# A minibinder for a Limosilactobacillus reuteri transposase family protein

A loop tryptophan, preceded by a pair of histidines, marks the binding site on this transposase family protein from Limosilactobacillus reuteri. The starting design was a 64-residue minibinder with a short strand and three helices. All structures and effects on binding described here came from modeling, and none was tested by experiment.

Target sequence, possibly one domain of the protein: MDNDTRTLLNLTDPHLNFPHHWLKYKTIKKVRLAQISCTLSYTPRACPNCGVINRGQILKYGFYQAKHKYGQFRAQPLMLLVKTQRFQCPDCHTTFNATSYLF

Starting binder: HNNINLSKSELLLIIKKLKELFEKAKGLSDEEFDKIMQEMEEELQKAKSREEIEEIFDKYLKKV

The predicted pose of the binder on its target:
């Protein structure tokens, strides 16, 4: 496999940040569970709903916690928790979430 | 500034290694595994790079 192919397969999303305590482990009802926590945030270039260009007017509007479960069958031994930045567009009055090609 | 940026492939590799650790540690008591995980969590908090994170996972995969 050449380096260009490896580079294309190793896509990086700089908007996904992992805090100091990003891995937490616990046992619940004899099930071993790990949680990986991260934050997805960026400054949007435009509103995806109306297309207005962001010149600083698009506001942060709280967070949405997205959960991604990585388990076999009915077990969920590992969970990825993504604290996803929400935004509000003042021009069209809609809200939208930060997105990543990784999810 | 302890935040680390990970690629999708790096995140999936970490998830794969964590699953391998759980599988290899099935024979350990919960107390033994909790201690190993606490030690690994403490080392991960000090990691400054993606390479250090991978080395830490490889270290603990050899321990179980």
């Amino acid at each position: 496999m050449d380096n260009d192919t490896r580079t294309l397969l190793n896509l990086t999303d700089p908007h996904l940040n992992f805090p100091h305590h990003w891995l937490k482990y616990k046992t619940i009802k004899k099930v071993r569970l790990a949680q990986i926590s991260c934050t997805l945030s960026y400054t949007p270039r435009a509103c995806p709903n109306c297309g207005v260009i962001n010149r600083g007017q698009i506001l942060k509007y709280g967070f949405y916690q997205a959960k991604h479960k990585y388990g076999q069958f009915r077990a969920q031994p590992l969970m990825l928790l993504v604290k996803t930045q929400r935004f509000q567009c003042p021009d069209c009055h809609t809200t939208f979430n930060a997105t990543s090609y990784l999810f | 500034h302890n935040n680390i940026n990970l690629s999708k492939s790096e995140l999936l590799l970490i998830i794969k290694k964590l699953k391998e650790l759980f599988e290899k540690a099935k024979g350990l008591s919960d107390e033994e595994f909790d201690k190993i995980m606490q030690e690994m969590e403490e080392e991960l908090q000090k990691a400054k790079s993606r390479e250090e994170i991978e080395e830490i996972f490889d270290k603990y995969l050899k321990k179980v």

The binder's strand paired with the backbone of target F18, and binder I14, L44, I53 and F57 gathered around target W22. Helix 1 reached target Y70, L78 and L102, while helix 2 ran past target H21, L23, Y25 and R32. Each variant was made from the current lead, initially the starting design, and compared with it. Mutations always refer to the binder.

## The aromatic side chains and the hydrophobic flanks

F33->W together with I53->K was predicted to be harmful, and the starting design stayed. Binder F33 in helix 2 had rested against target Y25 and R32, and I53 in helix 3 against target W22. The variant could not be placed reliably on the target. Either the larger ring or the charge replacing a hydrophobic contact could have been responsible.

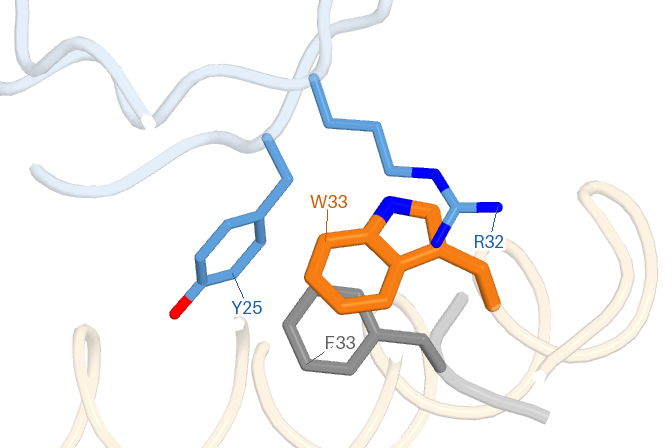
F33->W beside target Y25 and R32, with the old side chain in gray, the new one in orange and target residues in blue. The close-ups each come from a single predicted structure, whose polar contacts are dashed; the description keeps to bonds found in a majority of the models.

K8->M with E41->V made the binder much more likely to bind, by the model, and this variant became the current lead. In helix 1, K8 had touched only target L102, whereas methionine also reached L16 and F103. In helix 2, valine kept the contact with target L23 but gave up the glutamate's hydrogen bond to the Y25 backbone. Binder L6 also gained a backbone hydrogen bond with target L16. Both mutations removed a charge beside hydrophobic residues, a plausible reason for the gain, though their shares could not be separated.

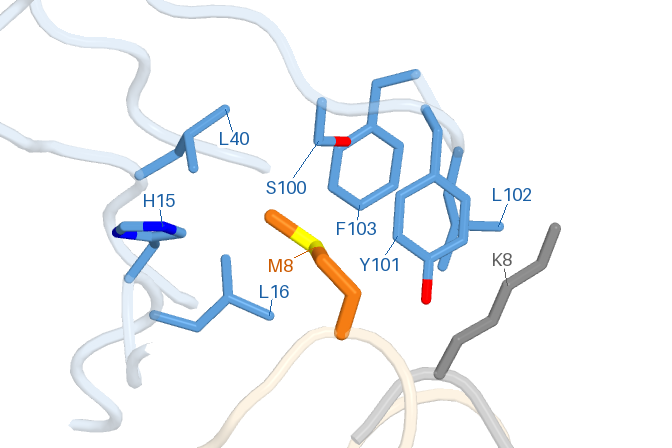
K8->M among target residues including L16, L102 and F103.

K19->L, in helix 1, was predicted to be helpful and was carried forward. Lysine had lain against target Y70, and leucine extended that contact to G71 and L78. A branched, uncharged side chain probably suited this largely nonpolar patch better.

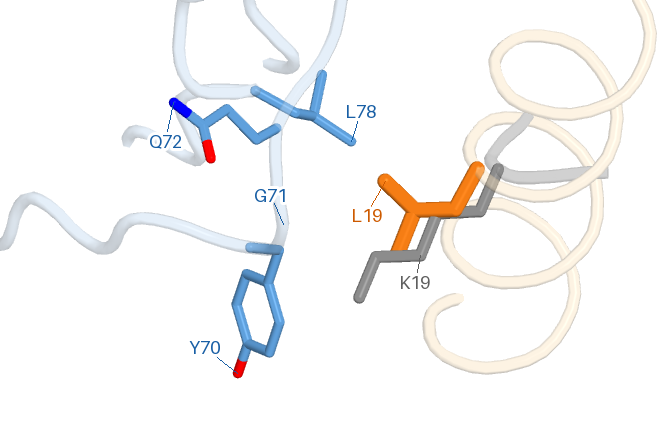
K19->L with target Y70, G71, Q72 and L78.

## The strand pairing

L6->V was predicted to be harmless, with no real gain, so the current lead kept leucine. Both residues made a backbone hydrogen bond with target L16 and touched target F18. Valine, which is well suited to strands, apparently supplied enough hydrophobic surface.

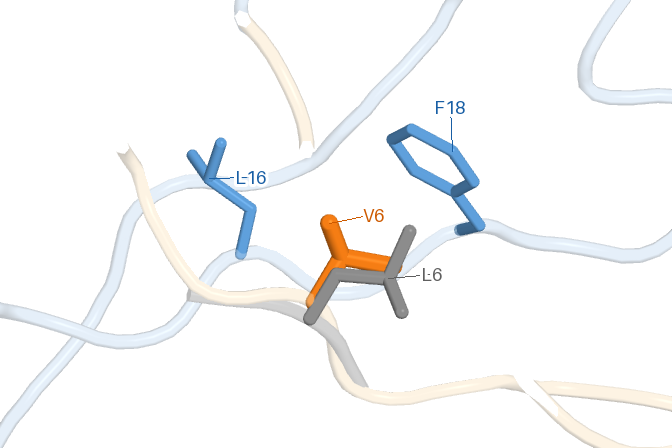
L6->V next to target L16 and F18.

L6->E left the binder far less likely to bind, by the model, and was dropped. Glutamate held neither the backbone bond to target L16 nor the contact with F18. The binder moved on the target, and its N3 lost hold of target N17. Taken with the valine result, this suggested that the strand needed a nonpolar side chain against F18 to stay seated.

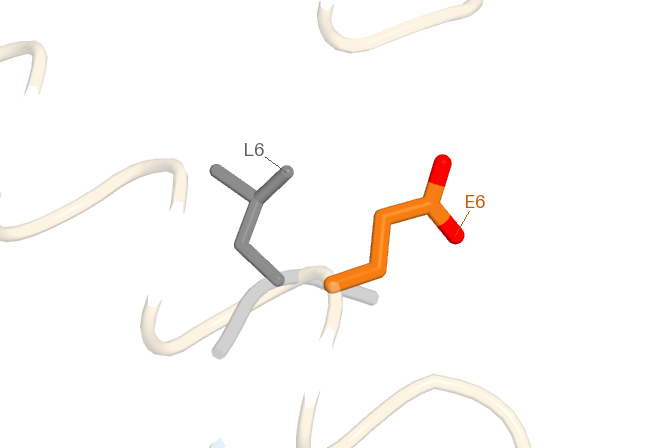
L6->E, with the earlier binder superimposed on the variant.

## Around target W22 and Y25, and along helix 1

The prediction for F57->R was strongly harmful, and the mutation was discarded. Binder F57 in helix 3 had been part of the hydrophobic group around target W22, and with arginine the model found no dependable binding arrangement. Arginine can stack on tryptophan, but here its charge probably disrupted the nonpolar cluster.

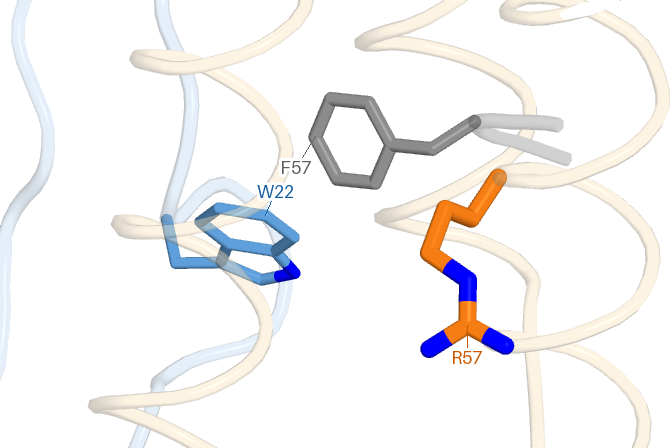
F57->R near target W22.

M37->L, in helix 2, was predicted to be very harmful and was not kept. Leucine still touched target Y25, as methionine had, but binder F33 lost its contact with that ring and binder D30 no longer leaned on target R32. The branched side chain may have fitted less well than flexible methionine, although the contacts only partly explained so large an effect.

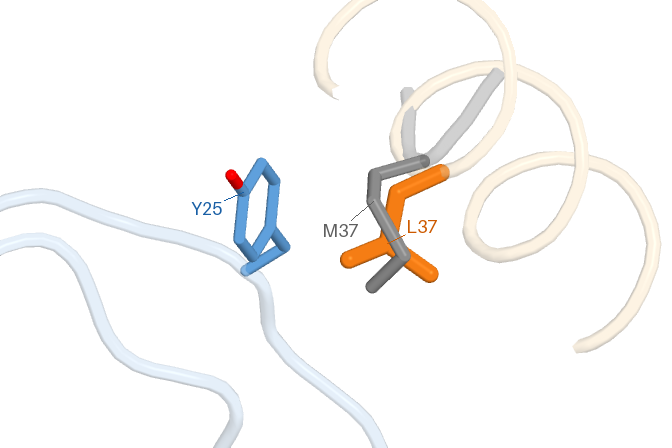
M37->L beside target Y25.

With E10->D the binder was more likely to bind, by the model, and the variant became the current lead. Neither acid at this helix 1 position made a lasting contact with the target. Nearby, binder M8 gained a backbone hydrogen bond and a side-chain contact with target L11, and binder I14 reached target F18. The shorter side chain may have adjusted the start of the helix, but no direct contact explained the gain.

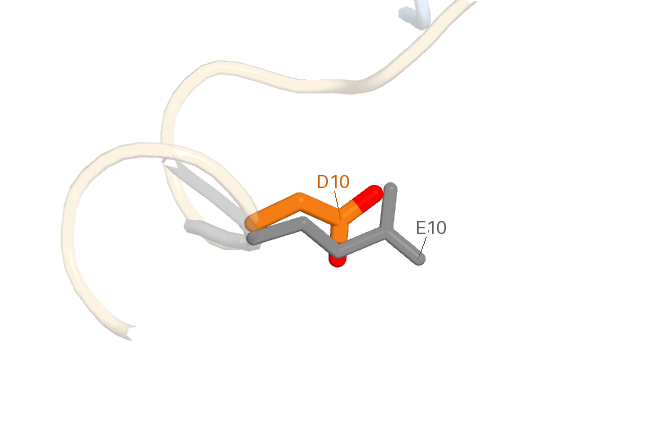
E10->D, with no target residue close enough to be drawn.

Combining D34->V and Q45->L was predicted to be severely harmful, and neither was retained. In helix 2, D34 had hydrogen-bonded to target Y25 and formed a salt bridge with R32. Q45 had hydrogen-bonded to target H21 and, through its backbone, to H20. The variant yielded no trustworthy complex. Nonpolar side chains could not supply those side-chain bonds, but the damage could not be assigned to either mutation alone.

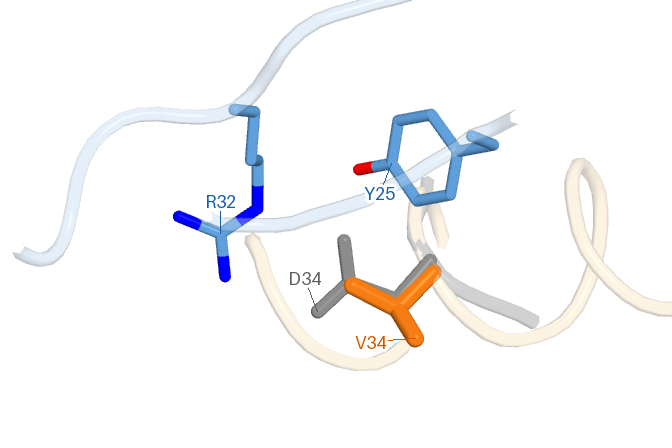
D34->V with target Y25 and R32.

I15->W paired with M37->W was much less likely to bind, by the model, and was set aside. Binder position 15 in helix 1 exchanged target Y70 for G71, Q72 and L78, while position 37 spread from target Y25 to L23 and K24. The binder sat differently, and its N3 lost contact with target N17 and H20. One or both bulky rings may have pushed it out of place.

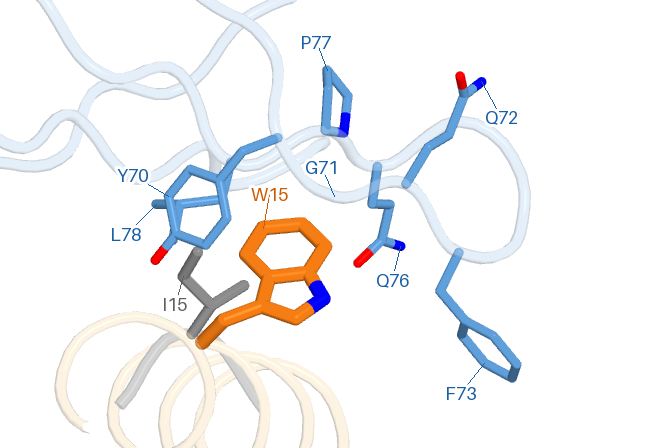
I15->W among target residues including Y70, G71, Q72 and L78.

I15->D was predicted to be highly harmful, so isoleucine stayed. It had rested on target Y70, and with aspartate the model could not settle on a convincing complex. A short, charged side chain was probably costly to bury near target I36, L78 and L80, and aspartate also tends to weaken the middle of a helix.

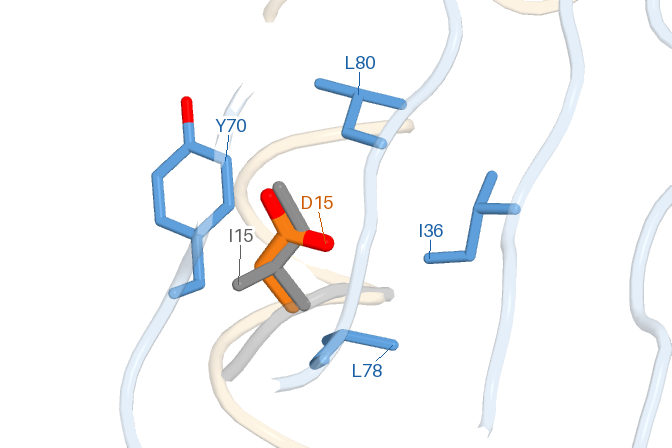
I15->D near target I36, Y70, L78 and L80.

## The edges of the site

N5->R, in the strand, was predicted to be harmless but no improvement, and it was not adopted. Asparagine had hydrogen-bonded to target N17, whereas arginine lay against target P14 and bonded to its backbone. Binder N3 also lost its hydrogen bond to target N17. The old and new interactions seemed roughly to balance.

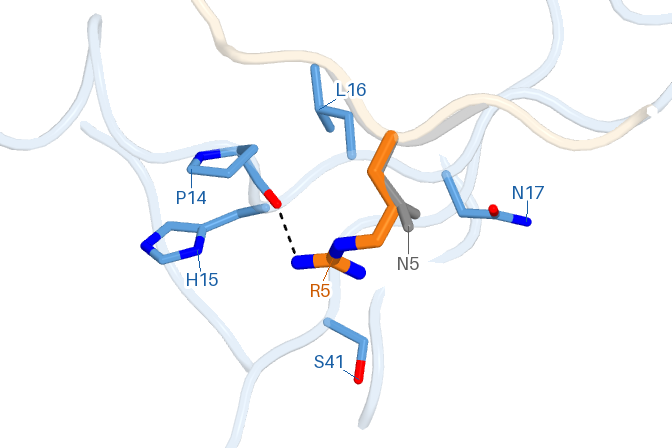
N5->R with target residues including P14, H15, L16 and N17.

F22->E left the binder about as likely to bind, by the model, and the current lead was unchanged. The helix 1 phenylalanine had touched target F73. Glutamate kept that contact, reached R74 and hydrogen-bonded to its backbone, while binder L18 and M37 also met target F73. These additions may have offset the missing ring, and the neighboring arginine could have made an acid easier to accommodate.

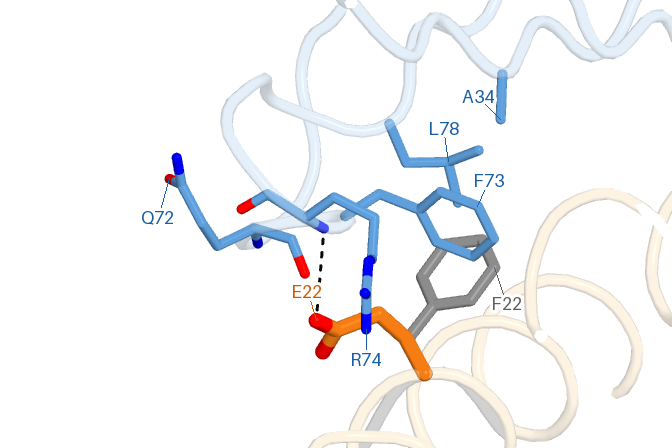
F22->E near target residues including F73 and R74.

## Helix 2 and the neighboring contacts

D34->N was predicted to be very harmful despite its similar shape, and it was rejected. Aspartate had combined a hydrogen bond to target Y25 with a salt bridge to R32. Asparagine still touched Y25 but bonded to its backbone, the salt bridge was gone, and the binder took up a different position. The negative charge therefore appeared important, consistent with the earlier variant containing D34->V.

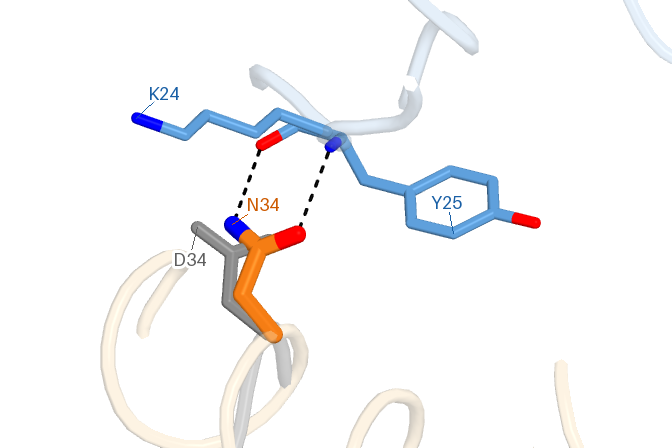
D34->N with target K24 and Y25.

L12->Y with I53->A made binding far less likely, by the model, and both were left behind. In helix 1, tyrosine kept the leucine's contact with target L102 and added a hydrogen bond to its backbone. Alanine in helix 3 no longer reached target W22. The binder was displaced, and its L6 lost backbone bonds with target H15 and L16. The added bulk, the trimmed side chain or both could have caused this.

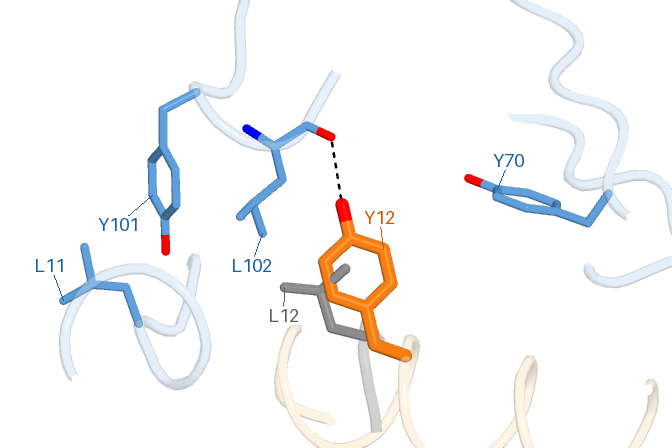
L12->Y with target L11, Y70, Y101 and L102.

Q45->N was predicted to be harmless, without an advantage, so glutamine remained. The hydrogen bonds to target H20 and H21 gave way to bonds with the backbone of target W22 and L23, while contact with H21 persisted. The shorter amide apparently found adequate alternative partners. Binder I53 also lost touch with target W22, suggesting that this contact was not always essential.

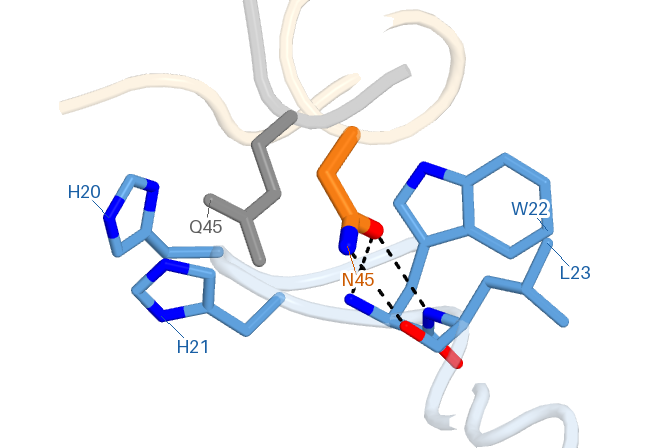
Q45->N beside target H20, H21, W22 and L23.

The model rated V41->M harmful, and valine was retained. Valine had touched only target L23, whereas methionine extended to K24 and Y25. Elsewhere, binder L6 lost its backbone bond with target H15, and binder S7 lost contact with target L11 and T12. The longer side chain may have gained local contact at the expense of the fit around the strand.

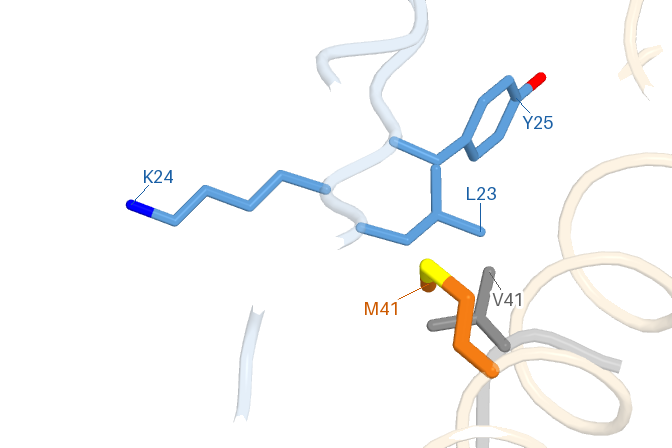
V41->M with target L23, K24 and Y25.

F33->M was neither more nor less likely to bind, by the model, and was not carried forward. Phenylalanine had contacted target Y25, F73 and R74, but methionine only grazed Y25. Binder A25 and L28 lost their backbone bonds to target R74, while binder D34 gained side-chain contact with R32 and I15 reached target L78. The ring seemed dispensable, perhaps because other contacts compensated.

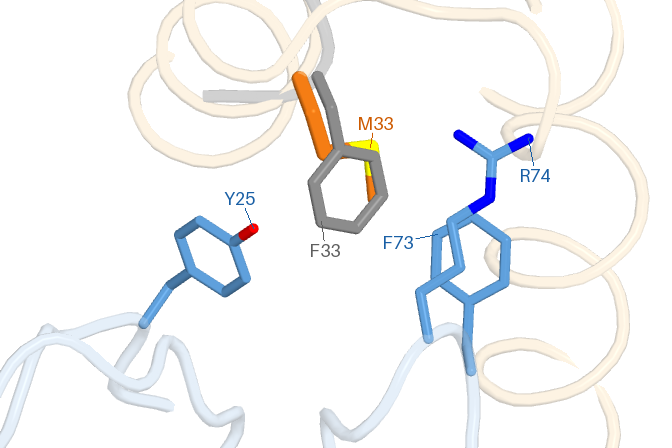
F33->M near target Y25, F73 and R74.

## The resulting design and the target's preferences

The best design carried K8->M, E10->D, K19->L and E41->V. By the model, it was much more likely to bind than the starting design, and its interface was predicted with confidence.

Final binder: HNNINLSMSDLLLIIKKLLELFEKAKGLSDEEFDKIMQEMVEELQKAKSREEIEEIFDKYLKKV

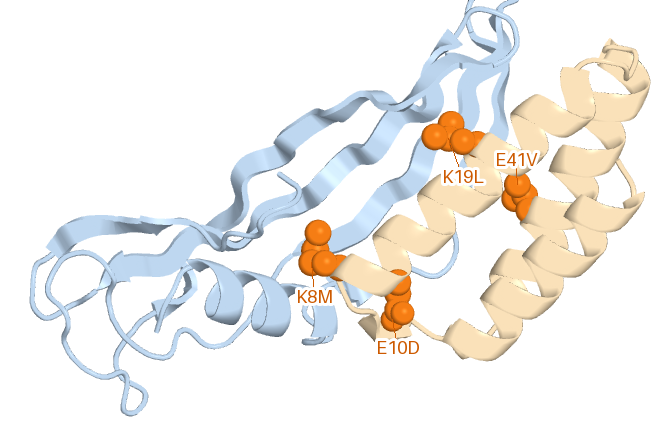
The final complex, with the target in pale blue, the binder in pale orange and side chains that differ from the start as orange spheres.

The predictions favored a binder strand paired with target H15, L16 and F18, with leucine or valine at binder position 6. Along helix 1 they favored moderately sized hydrophobic side chains: I15 against target Y70, L19 against target L78, and M8 against target L16, L102 and F103. The support for M8 was shared with V41, which suited target L23 better than methionine did. Aspartate was preferred to glutamate at binder position 10, apparently indirectly.

On the other side of the site, the predictions favored binder F57 against target W22, M37 against target Y25, and a negatively charged D34 linking target Y25 and R32. Binder positions 5, 22, 33 and 45 each tolerated a substitution.

The changes to avoid, by the model, were charges at binder positions 6, 15 and 57, loss of the charge at 34, and leucine at 37. Bulky aromatic replacements appeared only in unfavorable pairs, so the case against each was less certain. Extra local contact brought no predicted benefit when it came with a loosened hold around the strand.